# Mutating a minibinder against an H-type lectin domain-containing protein

Target, the H-type lectin domain-containing protein of Phragmitibacter flavus: MAASARIESLSRICMFNRTLIELNKIGNPITGDAANDEGQSTKALREGLIAAATMDRMYTASIPWKVLSSKVGVGVLTEGWNLAGVEEDTQEIRTFVVDVFFDSTFVSPPVVQLGLTGFDIDDRDSSRLTLTAENITQSGFQVLVTTWAGTRVYAAEFNWLAIGA

Starting minibinder: PRVRVQRYFRETEEVDEWEVEVTEAEAALIFSGNLTVEESKAIIRRLTGEQVVEAPFPFSSAEGESVILFVRLADGEHRNLKVTLLPDN

A model of the two together, with the target as the first chain:
């Protein structure tokens, strides 16, 4: 009863699953000074808890996450747009490149995700559109907007999300 | 502030452009990226004088630029619009 209640109290006070495991490791071998064994064990446990919490805060603070994102719209009114026209007979794959520059440089090339949020495609042929992120660096990347065959793309909108340090 | 409006006529593939003087509140709205359908229609009517039946939200608001993907007019014609915030002189 008393040992069970004491374990339950430590479990409720400790918000960290690993803190309980570390307490067991830190406090297991208690030196044999009988006069203050209980008091010294409690002090060692408190100091272990403080050290574990300090390490957890240091670990969290030592990983500076950065998330950058924006929304981009491109189309027939964008300089150099080549996706609204179908050239004579031979038009297979057409690509328009969008350069994206980060407002803040990453420590290393981030992970980039794209999300198509809108498009305007001629309804007289199949809808054909892909977006890919290419040449991802610490300072930017490219979005390749691609269509093929007889498809005419008048506009596209997408979000991009970059995650890294 | 001034904005440049570019308009693409899908039927003729022509483009025209002009400038409009807008208030700071209008500019903040145009480039907010959070327009309702009715706000989009009102902006298009304000900038172009055209009566819009169907308009999506403006989609790009990167640094004072807004692209309107698709506009269908009451007469069945189609437009694409681009609105660009002009720098102060």
């Amino acid at each position: 009863m008393a040992a069970s209640a004491r374990i339950e109290s430590l479990s409720r006070i400790c918000m960290f699953n690993r803190t309980l495991i570390e307490l067991n490791k830190i406090g297991n071998p208690i030196t044999g000074d009988a006069a203050n064994d209980e008091g010294q064990s409690t002090k060692a446990l408190r100091e272990g808890l403080i050290a574990a919490a300090t390490m957890d805060r240091m670990y969290t603070a030592s990983i500076p996450w950065k998330v950058l994102s924006s929304k981009v719209g491109v189309g027939v009114l964008t300089e150099g747009w080549n996706l609204a026209g179908v050239e004579e007979d031979t038009q297979e794959i057409r690509t328009f490149v969008v350069d994206v520059f980060f407002d803040s440089t990453f420590v290393s090339p981030p992970v980039v995700q794209l999300g198509l949020t809108g498009f305007d495609i001629d309804d007289r042929d199949s809808s054909r559109l892909t977006l890919t992120a290419e040449n991802i660096t610490q300072s930017g990347f490219q979005v390749l907007v691609t269509t093929w065959a007889g498809t005419r793309v008048y506009a596209a909108e997408f979000n991009w999300l970059a995650i890294g340090a | 502030p001034r904005v440049r409006v570019q308009r693409y006529f899908r039927e003729t593939e022509e483009v025209d452009e002009w400038e409009v003087e807008v208030t700071e509140a209008e500019a903040a709205l145009i480039f907010s990226g959070n327009l309702t359908v009715e706000e989009s229609k009102a902006i298009i009517r304000r900038l172009t004088g055209e009566q819009v039946v169907e308009a999506p939200f403006p989609f790009s608001s990167a640094e004072g630029e807004s692209v309107i993907l698709f506009v269908r007019l009451a007469d069945g014609e189609h437009r694409n619009l681009k609105v660009t915030l002009l720098p102060d002189n």

Every structure and binding effect described here was computed rather than measured.

## S60A and S61A

In a binder loop, Ser60 packed against target Val72, and Ser61 grazed target Lys71. With S60A and S61A, the complex was predicted to form about as readily, and the starting design remained the parent sequence. Both alanines only brushed the target, suggesting that neither serine hydroxyl was essential.

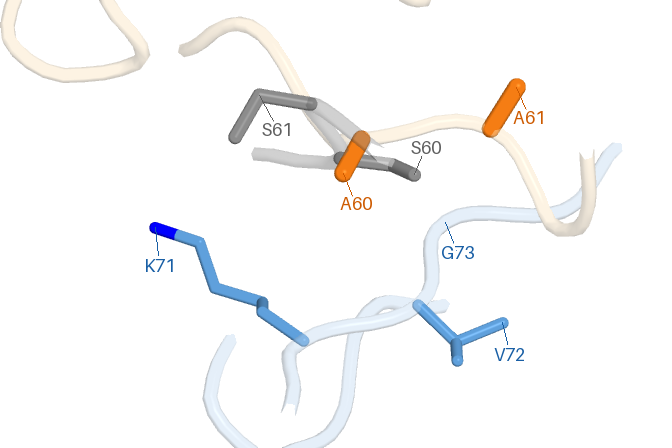
S60A and S61A near target Lys71, Val72 and Gly73, with old side chains gray, new ones orange and target residues blue. These views use one predicted model apiece and draw its polar contacts as dashes; a bond that most other predictions lack is treated as absent in the text.

## F59L and L69F

The binder's Phe59 packed against target Glu157 and made a backbone hydrogen bond to it. Leu69 lay on a patch formed by target Gly118, Phe119, Ala155, Ala156 and Glu157. In the F59L/L69F variant, the predicted hold was weaker, so both mutations were dropped. Leu59 lost the hydrogen bond and Phe69 made no lasting contact, perhaps because its rigid ring fitted poorly where leucine had sat.

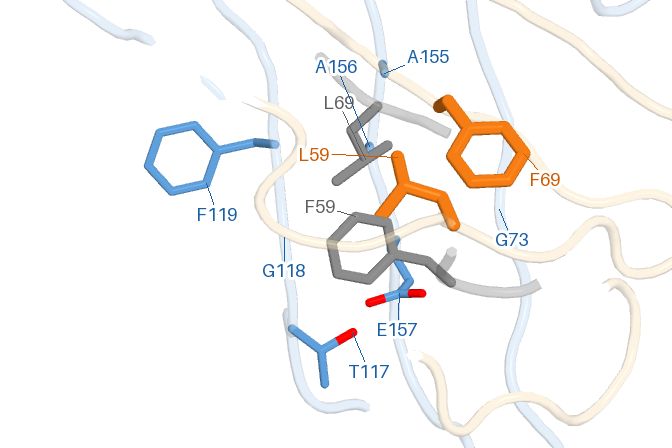
F59L and L69F beside target Gly118, Phe119, Ala155 and Glu157.

## F59I, S60L and S61W

These mutations replaced the binder residues facing target Glu157, Val72 and Lys71, respectively. No real effect on affinity was expected, and the parent sequence stayed. The binder shifted, with Ile59 covering target Ala155, Ala156 and Glu157 while Leu60 and Trp61 skimmed the surface. Leu69 lost some packing, so gains and losses may have cancelled.

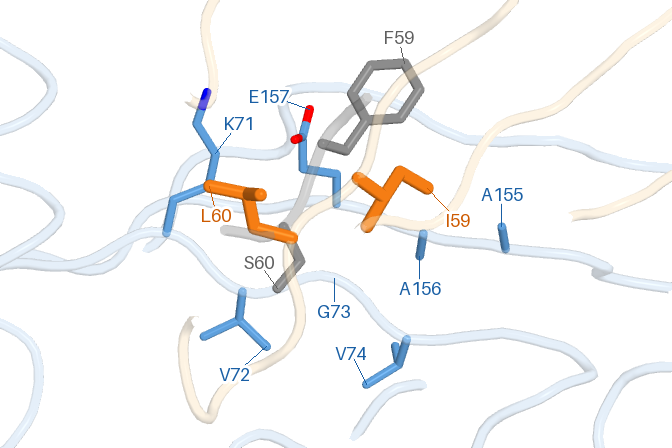
F59I and S60L near target Val72, Ala155 and Glu157, with the old binder laid onto the new pose.

## Y8M, F59S and N80E

On the binder's first strand, Tyr8 packed against target Val76, Leu77 and Tyr154. Phe59 met target Glu157, while Asn80 touched target Val76 and hydrogen-bonded to Asp120. With these mutations, the complex was predicted to form far less readily, and they were discarded. No reliable binding arrangement emerged. Losing aromatic packing and placing a carboxylate near target Asp120 were both plausible causes.

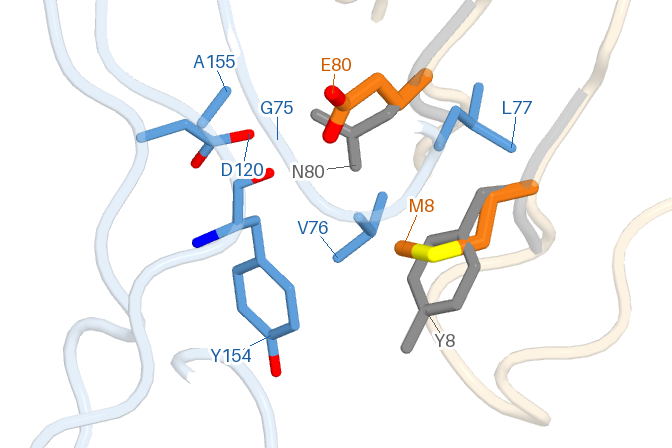
N80E and Y8M near target Val76, Asp120 and Tyr154, with the variant laid onto the earlier design's pose.

## Y8I and L69P

The binder's Tyr8 rested on target Val76, Leu77 and Tyr154, and Leu69 on the patch around target Phe119. In this variant, the modelled hold was much weaker, so the parent sequence was kept. The binder could not be placed with confidence. Proline lacks a backbone NH and may have disrupted the fourth strand, while isoleucine offered less surface than tyrosine.

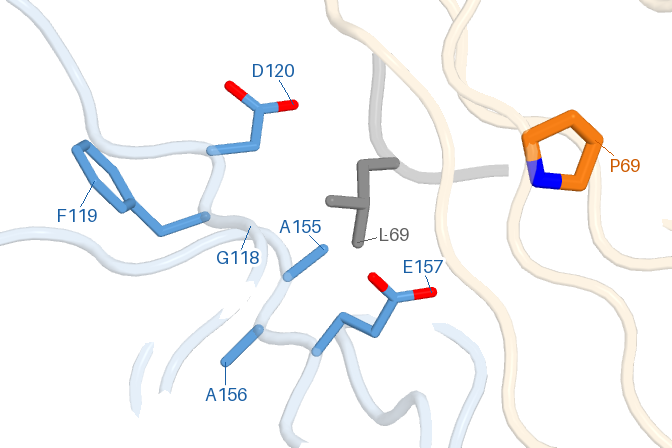
L69P near target Gly118, Phe119 and Ala155, with the variant laid onto the earlier design's pose.

## Q6G, Y8L and L69A

The binder's Gln6 and Tyr8 both leaned on target Leu77, and Leu69 covered the target's Phe119 patch. The predicted effect on affinity was strongly detrimental, and the design was set aside. Its placement was again uncertain, probably because the smaller side chains stripped packing from both areas.

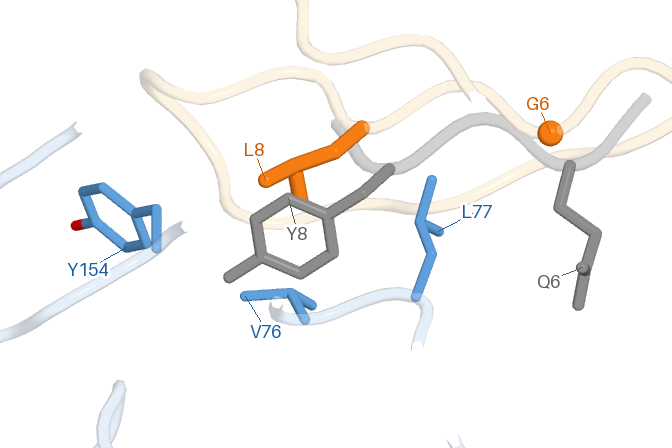
Y8L and Q6G beside target Val76, Leu77 and Tyr154.

## V15I and F57R

Val15, on the binder's second strand, packed against target Leu77. Phe57, on the third, had no stable contact. With V15I and F57R, the complex was predicted to form more readily, and this design became the parent sequence.

Ile15 still met target Leu77. Arg57 formed a salt bridge with target Glu157 and a hydrogen bond to the Thr117 backbone, despite the like charge of nearby Lys71. The binder shifted, bringing Phe59 onto target Phe119 and Ala155 as Leu69 gave up some packing. Charge pairing may have encouraged this fit, although neither mutation was tested alone.

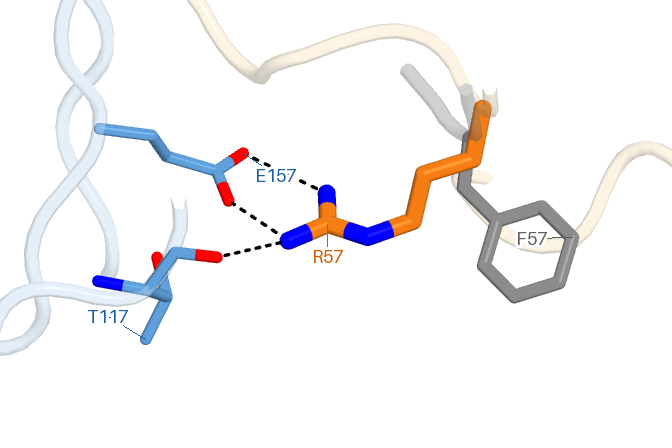
F57R beside target Thr117 and Glu157.

## F59H, I68H and F70Y

The binder's Phe59 now covered the target's Phe119 patch, Ile68 touched target Gly73 and Val74, and Phe70 touched target Asp120. In this variant, the predicted hold was far weaker, and the parent sequence stood. His68 and Tyr70 kept those contacts, but His59 only grazed the patch and Arg57 lost its salt bridge. Histidine was probably too polar for this largely nonpolar surface.

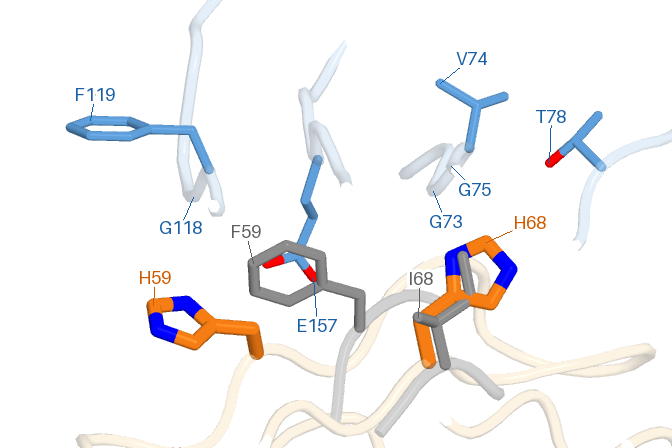
F59H and I68H near target Gly73, Val74, Phe119 and Glu157.

## S61Y and A62G

In the binder loop, Ser61 brushed target Gly73, and Ala62 shared a backbone hydrogen bond with it. The computed effect on affinity was detrimental, so neither mutation was kept. Tyr61 found little to pack against, and Gly62 lost the hydrogen bond, possibly because glycine loosened the loop.

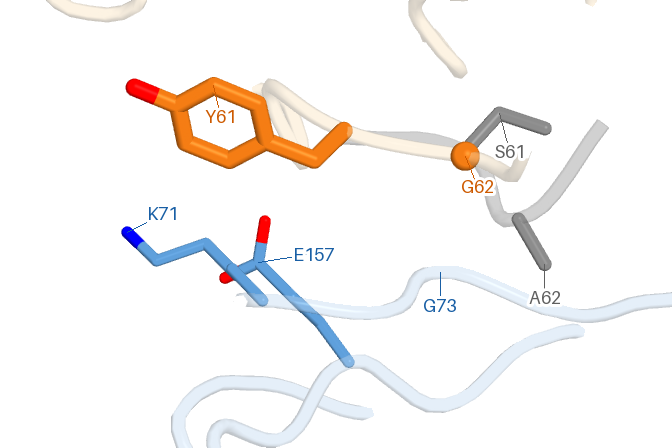
S61Y and A62G near target Lys71 and Gly73, with the old binder laid onto the new pose.

## S60F, E63Y and N80L

The binder's Ser60 touched target Lys71 and made backbone hydrogen bonds to Gly73 and Glu157. Glu63 touched target Thr78 and bonded to the Glu79 backbone, while Asn80 bonded to target Asp120. With these mutations, the complex was predicted to form much less readily, and they were rejected. The binder moved, and of those hydrogen bonds only the one to Glu157 survived. Leu80's added packing on target Leu77 apparently could not compensate.

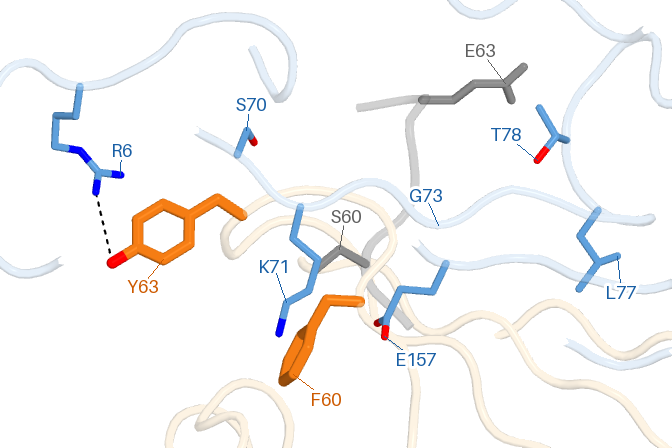
S60F and E63Y near target Lys71, Gly73, Thr78 and Glu157.

## R7W, R57H and S60Y

The binder's Arg7 skimmed target Leu77, Arg57 paired with target Glu157, and Ser60 sat against target Lys71 and Gly73. In this variant, the modelled hold was far weaker, leaving the parent sequence in place. Trp7 made no lasting contact, and His57 lost the salt bridge. Tyr60 kept its backbone bonds, but Ala62 lost its bond to target Gly73, hinting that the ring crowded the loop.

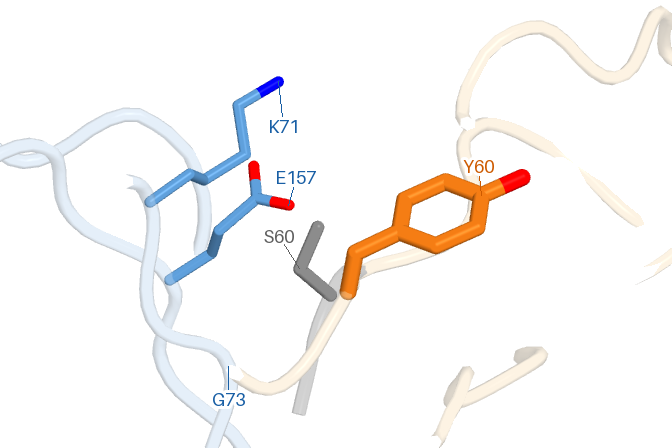
S60Y beside target Lys71, Gly73 and Glu157.

## Q6K, F59R and S61A

The binder's Gln6 packed against target Leu77, Phe59 covered the target's Phe119 patch, and Ser61 grazed target Gly73. The expected effect on affinity was severely detrimental, and the design was dropped. Lys6 and Ala61 behaved much like their predecessors, but Arg59 lost most of the packing and the binder shifted. A charged side chain likely suited this patch poorly.

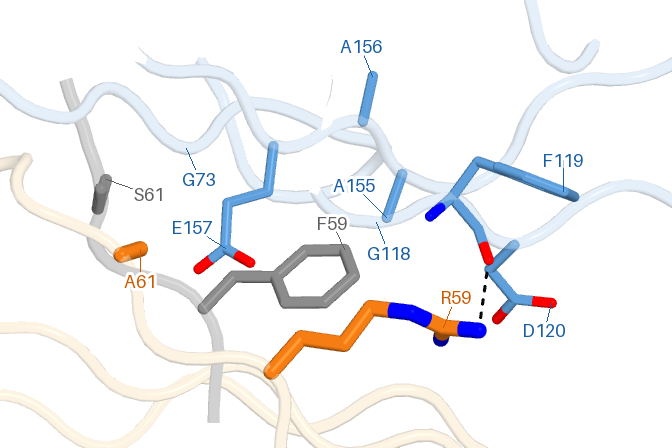
F59R and S61A near target Gly73, Phe119 and Glu157.

## S60A, E65P and R72Y

The binder's Ser60 touched target Lys71 and bonded to Gly73 and Glu157, whereas Glu65 and Arg72 had no stable contacts. With these mutations, the complex was predicted to form more readily, giving a new parent sequence.

Ala60 preserved the serine's contacts, while Pro65 and Tyr72 stayed off the target. Leu69 gained packing on target Gly73 and Val74, and the binder's Val71 on target Asp120, though some polar contacts disappeared, including Arg57's bond to target Thr117. Proline may have stiffened the loop, but its contribution was not isolated.

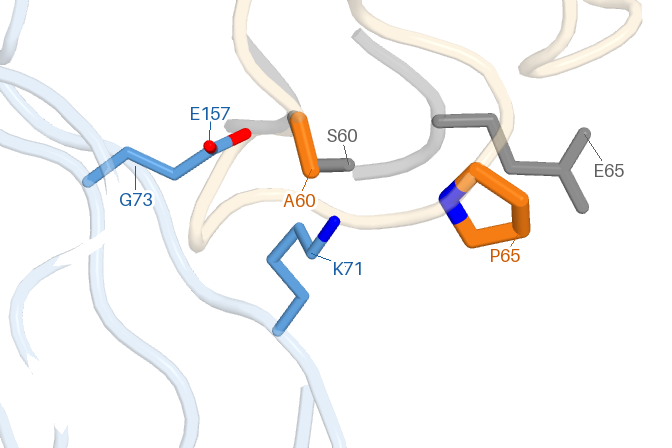
S60A and E65P, shown with target Lys71, Gly73 and Glu157.

## R7W and P58Y

The binder's Arg7 and Pro58 lightly touched target Leu77 and Glu157, respectively. In the R7W/P58Y variant, the predicted hold was much weaker, so the parent sequence was retained. Neither ring gained real packing, and the binder's Leu69 and Val71 lost their recent contacts. Removing proline may have altered the backbone beside Phe59, though Trp7 could also have contributed.

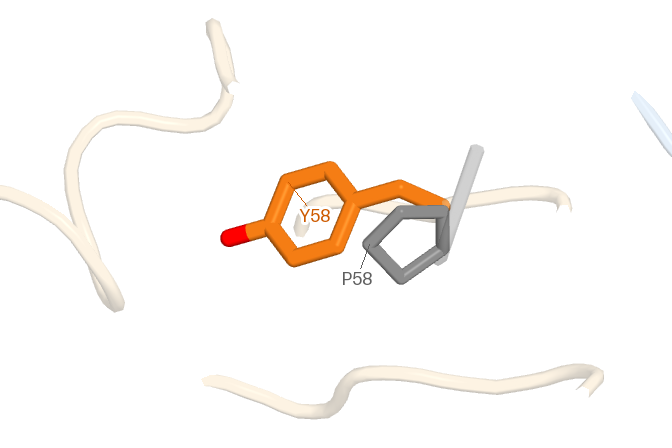
P58Y, with no target residue close enough to be drawn.

## V52N, A55D and S61A

The binder loop residues Val52 and Ala55 had no lasting target contact, and Ser61 grazed target Gly73. The predicted effect on affinity was beneficial, and all three mutations were carried forward. Asn52 and Asp55 stayed clear of the target, and Ala61 still only brushed Gly73, so the contacts did not explain the gain.

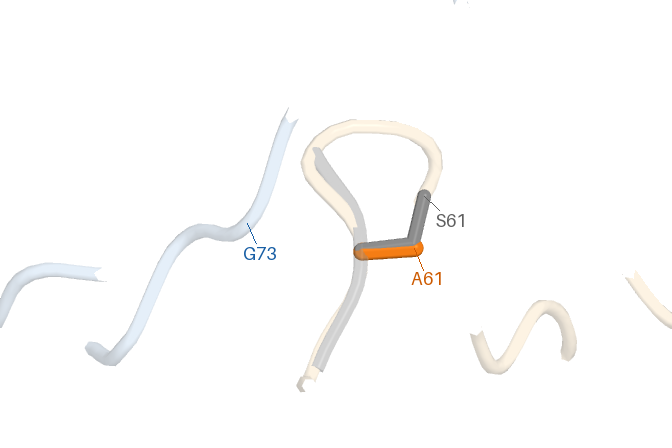
S61A beside target Gly73.

## The final design

That last design was the best overall, with predicted binding far better than the start and a confidently modelled interface. It carried V15I, V52N, A55D, F57R, S60A, S61A, E65P and R72Y.

Final sequence: PRVRVQRYFRETEEIDEWEVEVTEAEAALIFSGNLTVEESKAIIRRLTGEQNVEDPRPFAAAEGPSVILFVYLADGEHRNLKVTLLPDN

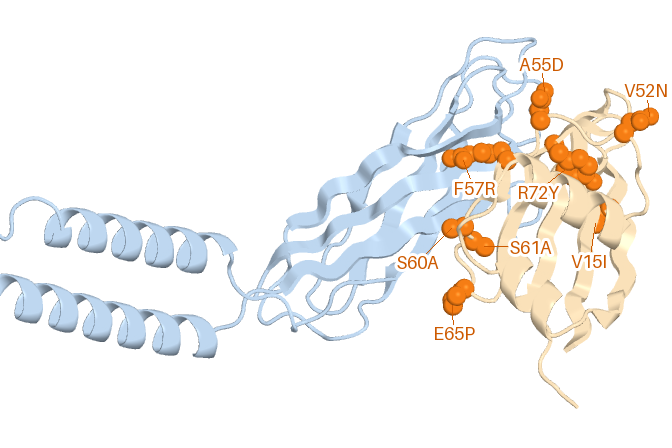
The final complex, with the target pale blue, the binder pale orange and side chains that differ from the start as orange spheres.

## What the target wanted

The predictions favored a hydrophobic side chain, notably phenylalanine, at binder position 59, covering target Gly118, Phe119 and Ala155 through Glu157. They also favored Tyr8 against target Val76, Leu77 and Tyr154, with Gln6, Ile15 and Lys82 around Leu77. Alanines at binder positions 60 and 62 suited backbone bonding to target Gly73, with Leu69 packing alongside.

At target Asp120, the binder's Arg10 supplied a salt bridge and Val71 added packing, while Asn80 rested on target Val76. Arg57 accompanied the improved fit, although it was not among the final design's main contacts.

The predictions disfavored polar or charged residues at binder position 59, aromatic rings at 60, glycine at 62, the R7W/P58Y pair, and the replacements tried for Tyr8, Leu69 and Asn80. Because mutations always came in groups, each preference remained an inference.